Biochemist: The target is a transcriptional coactivator p15 (PC4) C-terminal domain-containing protein from Candidatus Bipolaricaulota, and the binder is an antibody Fv.

Target sequence: MDNERVIVEFERGAGQKVVVRQTEFRGKAYLDLRQFFQGDDGQWLPTKKGVSLPWELRAALIEALQKEEP

Starting design: VH: QVQLQQSGPRLVRPSQTLSLTCAISGDSVSAPGKTWSWIRQSPSRGLEWLGRTLYYGGWENDYAVSVKSRITVNPDTSRNQFTLQLNSVTPEDTALYYCARGTLVGPFGHEYFDYWGQGTLVTVSS VL: QSALTQPASVSGSPGQSITISCTGTSSILGDKGAVSWYQQHPDKAPKVLLYEDDKRPSGVSSRFSGSKSGNTASLTISGLQAEDQADYHCSSDAPGDTWVFGGGTKLTVL

Folding the sequences together gives this model.
Amino acid sequence: MDNERVIVEFERGAGQKVVVRQTEFRGKAYLDLRQFFQGDDGQWLPTKKGVSLPWELRAALIEALQKEEP
Amino acid sequence: QVQLQQSGPRLVRPSQTLSLTCAISGDSVSAPGKTWSWIRQSPSRGLEWLGRTLYYGGWENDYAVSVKSRITVNPDTSRNQFTLQLNSVTPEDTALYYCARGTLVGPFGHEYFDYWGQGTLVTVSS
Amino acid sequence: QSALTQPASVSGSPGQSITISCTGTSSILGDKGAVSWYQQHPDKAPKVLLYEDDKRPSGVSSRFSGSKSGNTASLTISGLQAEDQADYHCSSDAPGDTWVFGGGTKLTVL
């Protein structure tokens, strides 16, 4: 598989989860938030339901989210 | 080993519903990492993806914007097949219709179509 | 107008190499875009040649190779053979969980 580092997972039930990860595609790194599903063999597979940002934009995202917390 | 066999009527009148069936052997319609699409081909528009069904722990569908209001793609696990229903057809829906299996690849769920049915030429005319 | 642009036709002689281009917008063929290529002989269903720009499924000859630079993908057929005479289609995922195909390229082997 491509280079991948899981940051956090959120269970969705019914063999589904949302995975926040660093992943690589064609030599570029991305922060990726994506729905995964569990196949019959127990392996988790990514779906097309997700978004990815260039990895270098994660700091701006973190700053924006922290501004919105109470 | 994977084979897709299409069936359905070849002539449909305008305003009726076009219905086609794709029977699957050598794989399951609920197989993980696989998708089940309908794609049509005409001289004027070339290949045109219409929509798909797939099993992501539950059944999901994606449809092309151009037909979204008229299309349904349904899986049938008991017969291991999937169907196309396209409502309110016009002569512009005349085309060679293919079913195809997609395989999901890469980190973003990209897809390529690795097995295709034999094609069904459907004519829409009075 | 197709969202992926291919030349309408190309030709080559047996033994030569030819290249077919496929160009789209950055929303389709940008950094996260991936192209697949299909061969279609007359009266036959398409057959996948390449996926993710340059990967060959099992059973596809190494004479077929691919690349992508910027918003343009390319299919190269080396050692051209008479049986390569066919239509060639590129395809990519598109925004909104949809797919698009190029208009197709007719390859003639002279």
């Amino acid at each position: 598989m491509d280079n991948e580092r899981v940051i956090v997972e959120f269970e969705r039930g019914a063999g589904q989860k949302v995975v926040v990860r660093q992943t690589e595609f064609r030599g570029k790194a991305y922060l990726d938030l994506r729905q995964f599903f569990q196949g019959d063999d127990g392996q988790w597979l990514p779906t097309k339901k997700g978004v990815s940002l260039p990895w270098e934009l994660r700091a701006a995202l973190i700053e924006a989210l922290q501004k919105e917390e109470p | 080993q994977v084979q897709l066999q299409q069936s359905g009527p070849r002539l449909v009148r305008p305003s009726q519903t076009l219905s086609l069936t794709c029977a699957i052997s050598g794989d399951s319609v609920s197989a993980p990492g696989k998708t089940w699409s309908w794609i049509r081909q005409s001289p004027s528009r070339g290949l045109e993806w219409l929509g798909r069904t797939l099993y992501y722990g539950g059944w999901e569908n994606d449809y092309a914007v151009s037909v979204k209001s008229r299309i349904t793609v349904n899986p049938d696990t008991s017969r291991n097949q999937f169907t196309l229903q396209l409502n309110s057809v016009t002569p512009e829906d005349t085309a060679l219709y293919y079913c195809a299996r997609g395989t999901l690849v890469g980190p973003f769920g990209h897809e390529y179509f690795d097995y295709w049915g034999q094609g069904t030429l459907v004519t829409v005319s009075s | 107008q197709s969202a992926l642009t291919q030349p309408a036709s190309v030709s080559g002689s047996p033994g030569q190499s030819i290249t077919i281009s496929c160009t789209g917008t950055s929303s389709i063929l940008g950094d996260k875009g991936a192209v697949s290529w299909y061969q279609q002989h007359p009266d036959k269903a398409p057959k996948v040649l390449l996926y993710e720009d340059d990967k060959r499924p099992s059973g596809v000859s190494s004479r077929f190779s691919g690349s992508k630079s910027g918003n343009t993908a390319s299919l190269t057929i080396s050692g051209l053979q008479a049986e390569d005479q066919a239509d060639y289609h590129c395809s990519s995922d598109a925004p909104g969980d949809t797919w698009v195909f190029g208009g197709g390229t007719k390859l003639t082997v002279l």

With residues numbered sequentially along each chain, where do they meet?

Structural biologist: All structures and binding outcomes here are computed, not measured. The site spans target strands and adjoining loops. In CDR-H3, heavy-chain P107 and F108 lie against target T23 and F25, while in CDR-H2, heavy-chain Y56 rests on target F37 and T47. Salt bridges join heavy-chain E60 to target K49, and light-chain D31, D53 and D93 to target K28, R26 and K48, respectively.

Biochemist: Is predicted binding stronger or weaker for the heavy-chain P107N/G109Q mutant?

Structural biologist: Weaker. The CDR-H3 proline makes backbone hydrogen bonds to target R21 and R34, and the glycine grazes target T47 and K48. The mutant cannot be placed reliably, so its contacts are unknown. Losing proline may loosen the loop, but either change could be responsible.

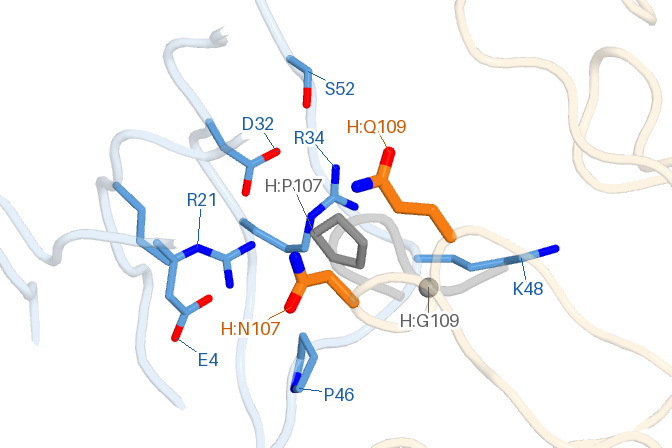
Heavy-chain P107N/G109Q near target R21, R34 and K48, with old side chains gray, new ones orange and target residues blue. These views use one predicted model apiece and draw its polar contacts as dashes; the text counts only contacts that most of the models share.

Biochemist: Is heavy-chain F108S with light-chain D53W expected to bind worse than the running best, still the starting design?

Structural biologist: Yes, worse. Serine removes a ring that touches target T23, F25, Y30, D32, R34 and S52, while tryptophan removes the CDR-L2 charge paired with target R26. Either loss could matter, and there is no trustworthy pose to inspect.

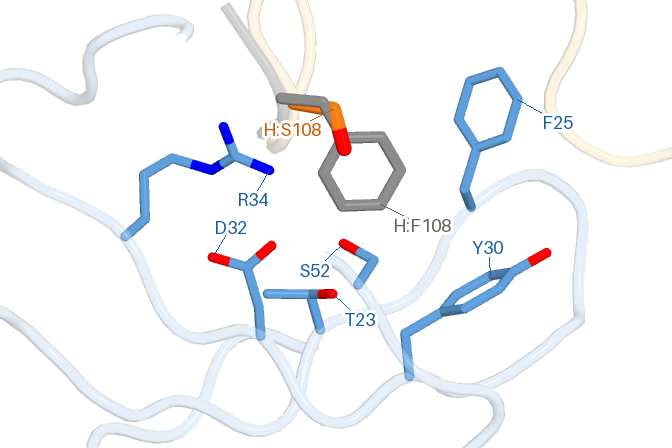
Heavy-chain F108S beside target F25, Y30 and S52.

Biochemist: Classify modelled binding with heavy-chain Y56E and light-chain D97G: increased, decreased or unchanged?

Structural biologist: Unchanged. Glutamate keeps tyrosine's contacts with target F37 and T47 and its backbone hydrogen bond to target Q16. Light-chain position 97, in CDR-L3, only brushes target K48 either way. Heavy-chain E111 gains a salt bridge to that lysine while heavy-chain H110 leaves target F25, perhaps an even trade. Neither change is kept.

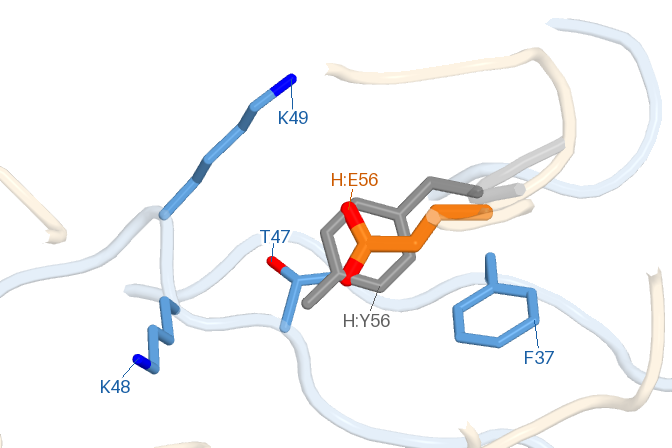
Heavy-chain Y56E near target F37, T47, K48 and K49.

Biochemist: Which way does predicted affinity move with heavy-chain Y56E alone?

Structural biologist: It stays about level. Packing against target F37 and T47 survives, although the backbone hydrogen bond to target Q16 goes. The aromatic ring seems dispensable, but the starting design remains the running best.

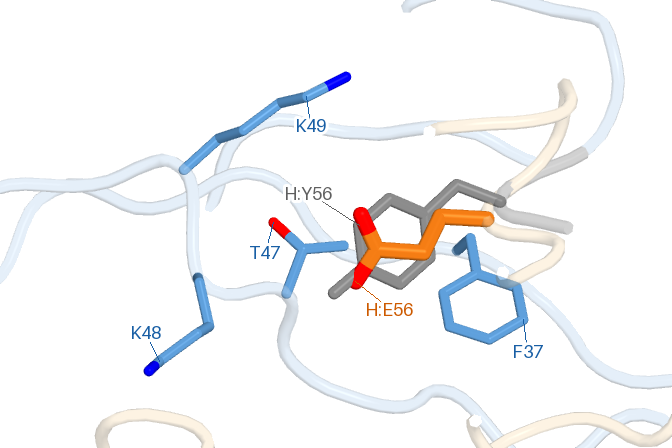
Heavy-chain Y56E beside target F37 and T47.

Biochemist: Characterise the computed outcome of heavy-chain G109L with light-chain D53I.

Structural biologist: Improved binding. Where glycine hardly reaches the target, leucine lies along target P46, T47 and K48, with a backbone hydrogen bond to the lysine. Isoleucine replaces the salt bridge to target R26 with packing, and light-chain framework K68 gains a backbone hydrogen bond to that arginine. Heavy-chain P32 shifts from target G39 to L45, while heavy-chain Y56 and P107 lose backbone bonds to target Q16 and R21. Added nonpolar contact plausibly outweighs the losses, though the credit belongs to the pair. Both enter the running best.

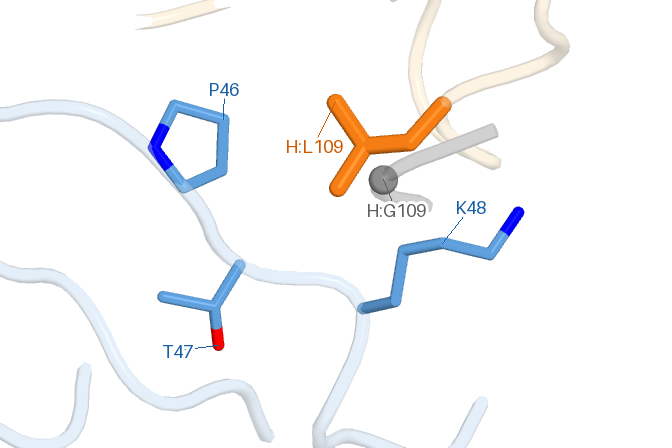
Heavy-chain G109L alongside target P46, T47 and K48.

Biochemist: Pick the word for expected binding with heavy-chain V105T and light-chain K32N: stronger or weaker?

Structural biologist: Weaker. The CDR-L1 lysine lies against target Y30 and S52 and hydrogen-bonds to the serine's backbone. The shorter asparagine makes only a hydrogen bond to target Y30, and light-chain D31 loses its packing against target K28. Heavy-chain position 105 has no consistent target contact in either form, so lost reach is a likely explanation, but an indirect effect on CDR-H3 remains possible.

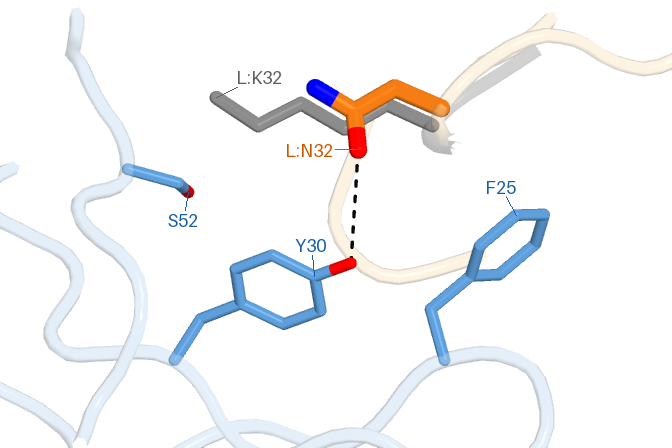
Light-chain K32N near target F25, Y30 and S52.

Biochemist: Is light-chain W99I predicted to bind worse than the running best?

Structural biologist: No, better, and it is carried forward. This CDR-L3 tryptophan touches target K48 in the starting design, but by now it has no persistent target contact, and neither does isoleucine. The contacts don't explain the gain.

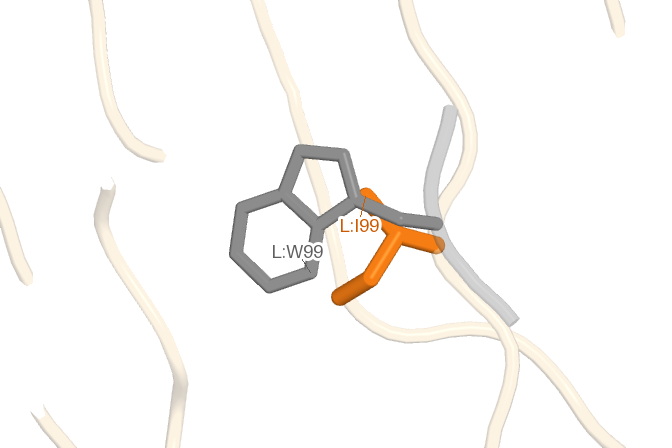
Light-chain W99I, with no target residue near enough to draw.

Biochemist: Does light-chain D97N leave computed binding increased, decreased or unchanged?

Structural biologist: Unchanged. Aspartate and asparagine both just skim target K48, which suggests the negative charge contributes little here. Aspartate stays.

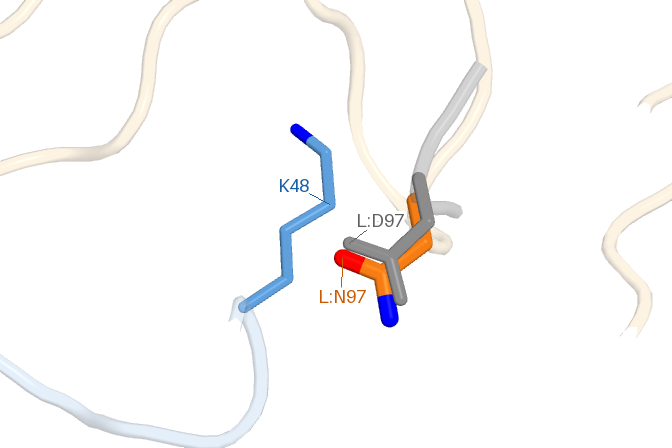
Light-chain D97N near target K48.

Biochemist: In which direction does heavy-chain Y56E move the modelled affinity of the present running best?

Structural biologist: Upward, so it is kept. Both residues touch target F37 and T47 and hydrogen-bond to the backbone of target K48. Glutamate gives up packing against that lysine, while heavy-chain Y55 gains contact with target F37. An acid may suit the nearby target K48 and K49, but the same change is neutral in the starting design, so its benefit appears to depend on the changes adopted since.

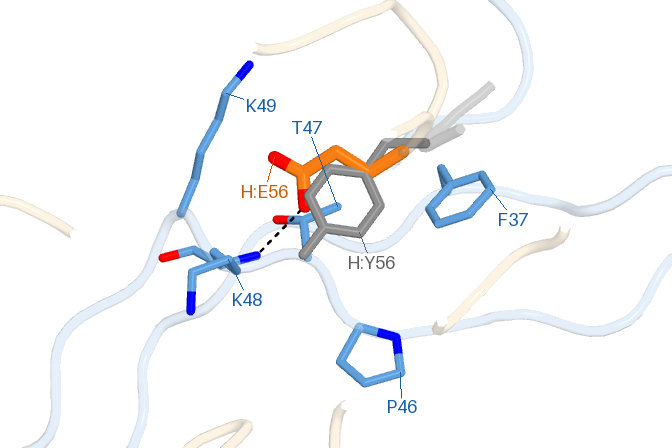
Heavy-chain Y56E among target F37, T47, K48 and K49.

Biochemist: How would you characterise the prediction for light-chain K32W?

Structural biologist: Impaired binding. Tryptophan still meets target Y30 but loses both the packing and the hydrogen bond at target S52. Light-chain D31 again stops packing against target K28. A bulky ring apparently cannot replace a flexible chain tipped with a charged hydrogen-bond donor.

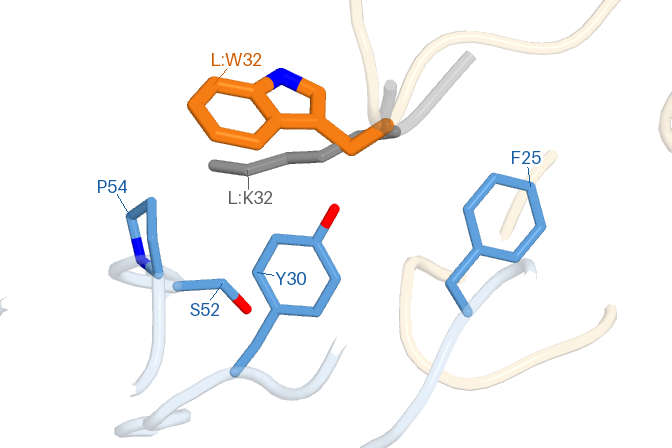
Light-chain K32W beside target F25, Y30 and S52.

Biochemist: Stronger or weaker predicted binding for heavy-chain G57S?

Structural biologist: Weaker. This CDR-H2 glycine scarcely meets target Q16 and F37, whereas serine rests against both, so extra contact is no guarantee of a gain. Perhaps serine crowds the site or disfavors a backbone shape that glycine allows.

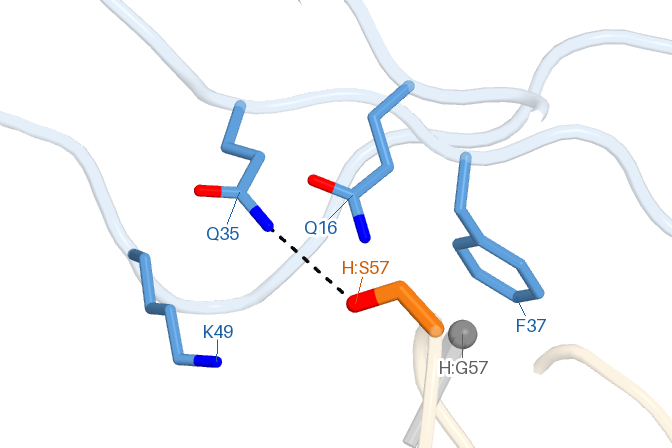
Heavy-chain G57S near target Q16 and F37.

Biochemist: Does heavy-chain P32Y bind worse than the running best in the predictions?

Structural biologist: No, they're comparable. Tyrosine in CDR-H1 keeps proline's contacts with target F37 and L45, and adds packing and a hydrogen bond to the backbone at target P46. However, heavy-chain Y55 leaves target F37, and light-chain K32 loses packing against target S52. These effects may cancel, and proline stays.

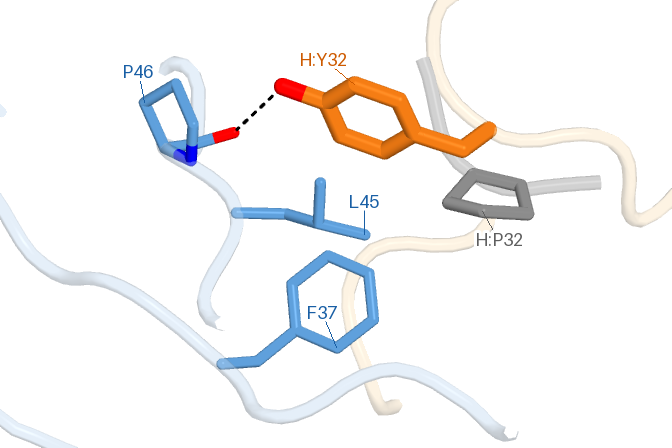
Heavy-chain P32Y alongside target F37, L45 and P46.

Biochemist: Classify the expected effect of light-chain A34S on binding.

Structural biologist: Unchanged. Either small CDR-L1 side chain makes only glancing contact with target F25. Light-chain K32 loses its packing against target S52 without evident cost. Alanine is retained.

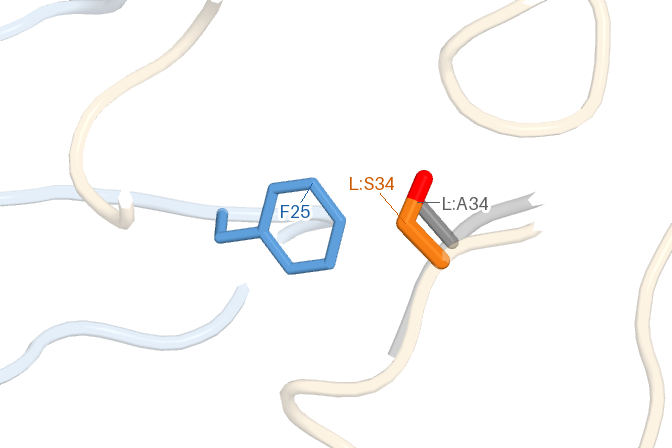
Light-chain A34S near target F25.

Biochemist: Where does computed affinity go with heavy-chain L109Y and light-chain D97F?

Structural biologist: Downward. Tyrosine keeps target P46, reaches target R34 and makes a backbone hydrogen bond to target K48, but loses leucine's packing along target T47 and K48. Phenylalanine settles against that lysine as heavy-chain R52 leaves it, and light-chain K32 stops packing against target S52. Tyrosine may fit this loop less well, though the two changes aren't separated.

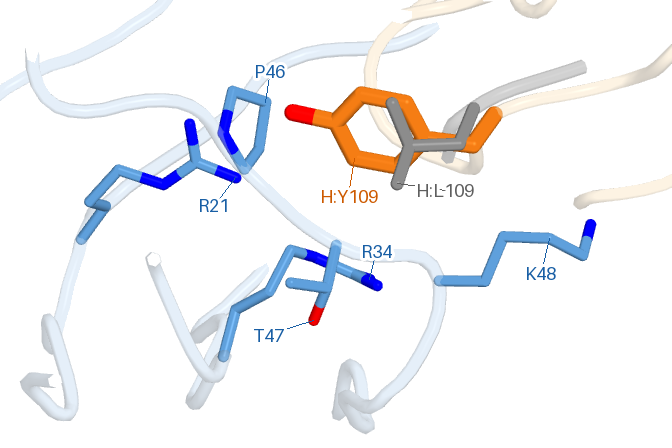
Heavy-chain L109Y among target R34, P46, T47 and K48.

Biochemist: Characterise the modelled outcome of heavy-chain F108W with light-chain K32F.

Structural biologist: Impaired binding. Tryptophan keeps target F25 but trades target Y30 and S52 for T23 and E24, hydrogen-bonding to the threonine, which heavy-chain P107 no longer touches. The light-chain phenylalanine preserves lysine's packing but cannot supply its hydrogen bond to target S52. Heavy-chain P107 regains its bond to target R21, and light-chain D54 pairs with target R26, apparently without compensating. Either change could be at fault.

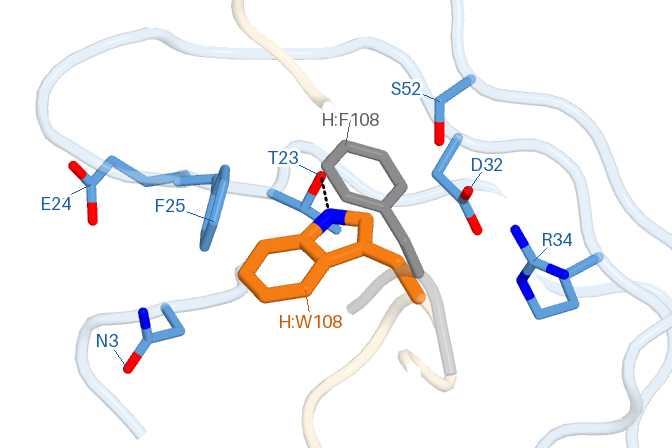
Heavy-chain F108W near target T23, E24, F25 and S52.

Biochemist: Is heavy-chain L109S expected to make binding stronger or weaker?

Structural biologist: Weaker. Serine touches target K48 and makes a backbone hydrogen bond to it, but loses target P46 and T47. Elsewhere, heavy-chain P107 recovers its bond to target R21, and light-chain K32 loses packing against target S52. This single change shows that leucine matters, probably by covering the nonpolar parts of that target stretch.

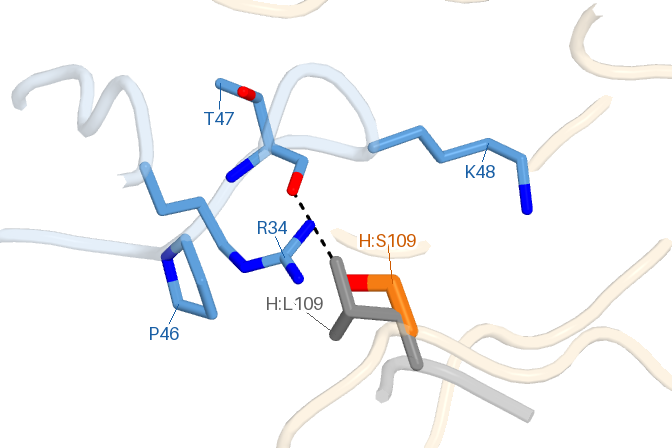
Heavy-chain L109S beside target P46, T47 and K48.

Biochemist: Is predicted binding worse for light-chain D31Q than for the running best?

Structural biologist: No, they're comparable. Glutamine in CDR-L1 still lies against target K28 and exchanges the salt bridge for a hydrogen bond to target Y30, while light-chain D97 gains packing against target K48. That salt bridge seems replaceable, but the change isn't kept.

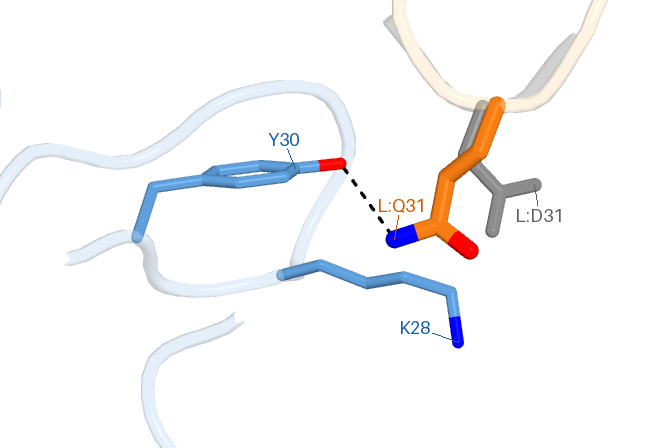
Light-chain D31Q near target K28 and Y30.

Biochemist: Which design comes out best overall?

Structural biologist: The one carrying heavy-chain Y56E/G109L and light-chain D53I/W99I. It is predicted to bind far better than the start, with a confidently modelled interface.

Final design: VH: QVQLQQSGPRLVRPSQTLSLTCAISGDSVSAPGKTWSWIRQSPSRGLEWLGRTLYEGGWENDYAVSVKSRITVNPDTSRNQFTLQLNSVTPEDTALYYCARGTLVGPFLHEYFDYWGQGTLVTVSS VL: QSALTQPASVSGSPGQSITISCTGTSSILGDKGAVSWYQQHPDKAPKVLLYEIDKRPSGVSSRFSGSKSGNTASLTISGLQAEDQADYHCSSDAPGDTIVFGGGTKLTVL

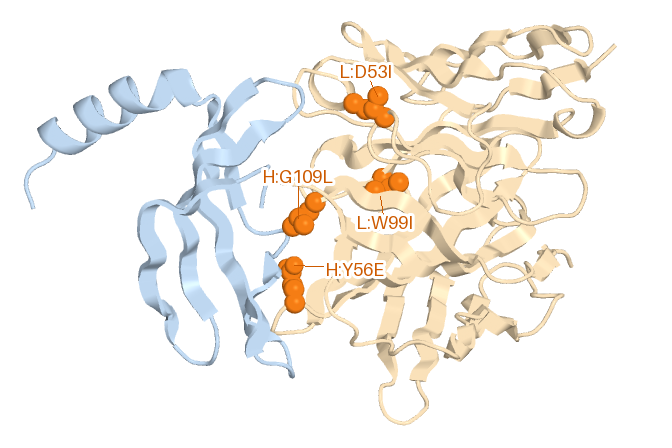
The whole final complex, with the target pale blue, the binder pale orange and side chains that differ from the start as orange spheres.

Biochemist: So what does this target want from a binder?

Structural biologist: The predictions favor leucine at heavy-chain 109, spanning target P46 to K48, and lysine at light-chain 32, reaching past target Y30 to the backbone of S52. They favor glycine at heavy-chain 57 and, with the other retained changes present, glutamate at heavy-chain 56 near the target's loop lysines. Isoleucine at light-chain 99 helps for no visible reason.

Heavy-chain P107 against target T23, heavy-chain F108 against target F25 and Y30, and light-chain I53 against target R26 also belong to the favored interface, although their evidence comes only from paired changes. Heavy-chain 32 and light-chain 31, 34 and 97 tolerate the single changes tried.

The predictions argue against shrinking heavy-chain 109 to serine, putting an aromatic ring at light-chain 32 or adding even serine's small side chain at heavy-chain 57. On this surface, a well-fitting side chain appears to count for more than an extra contact.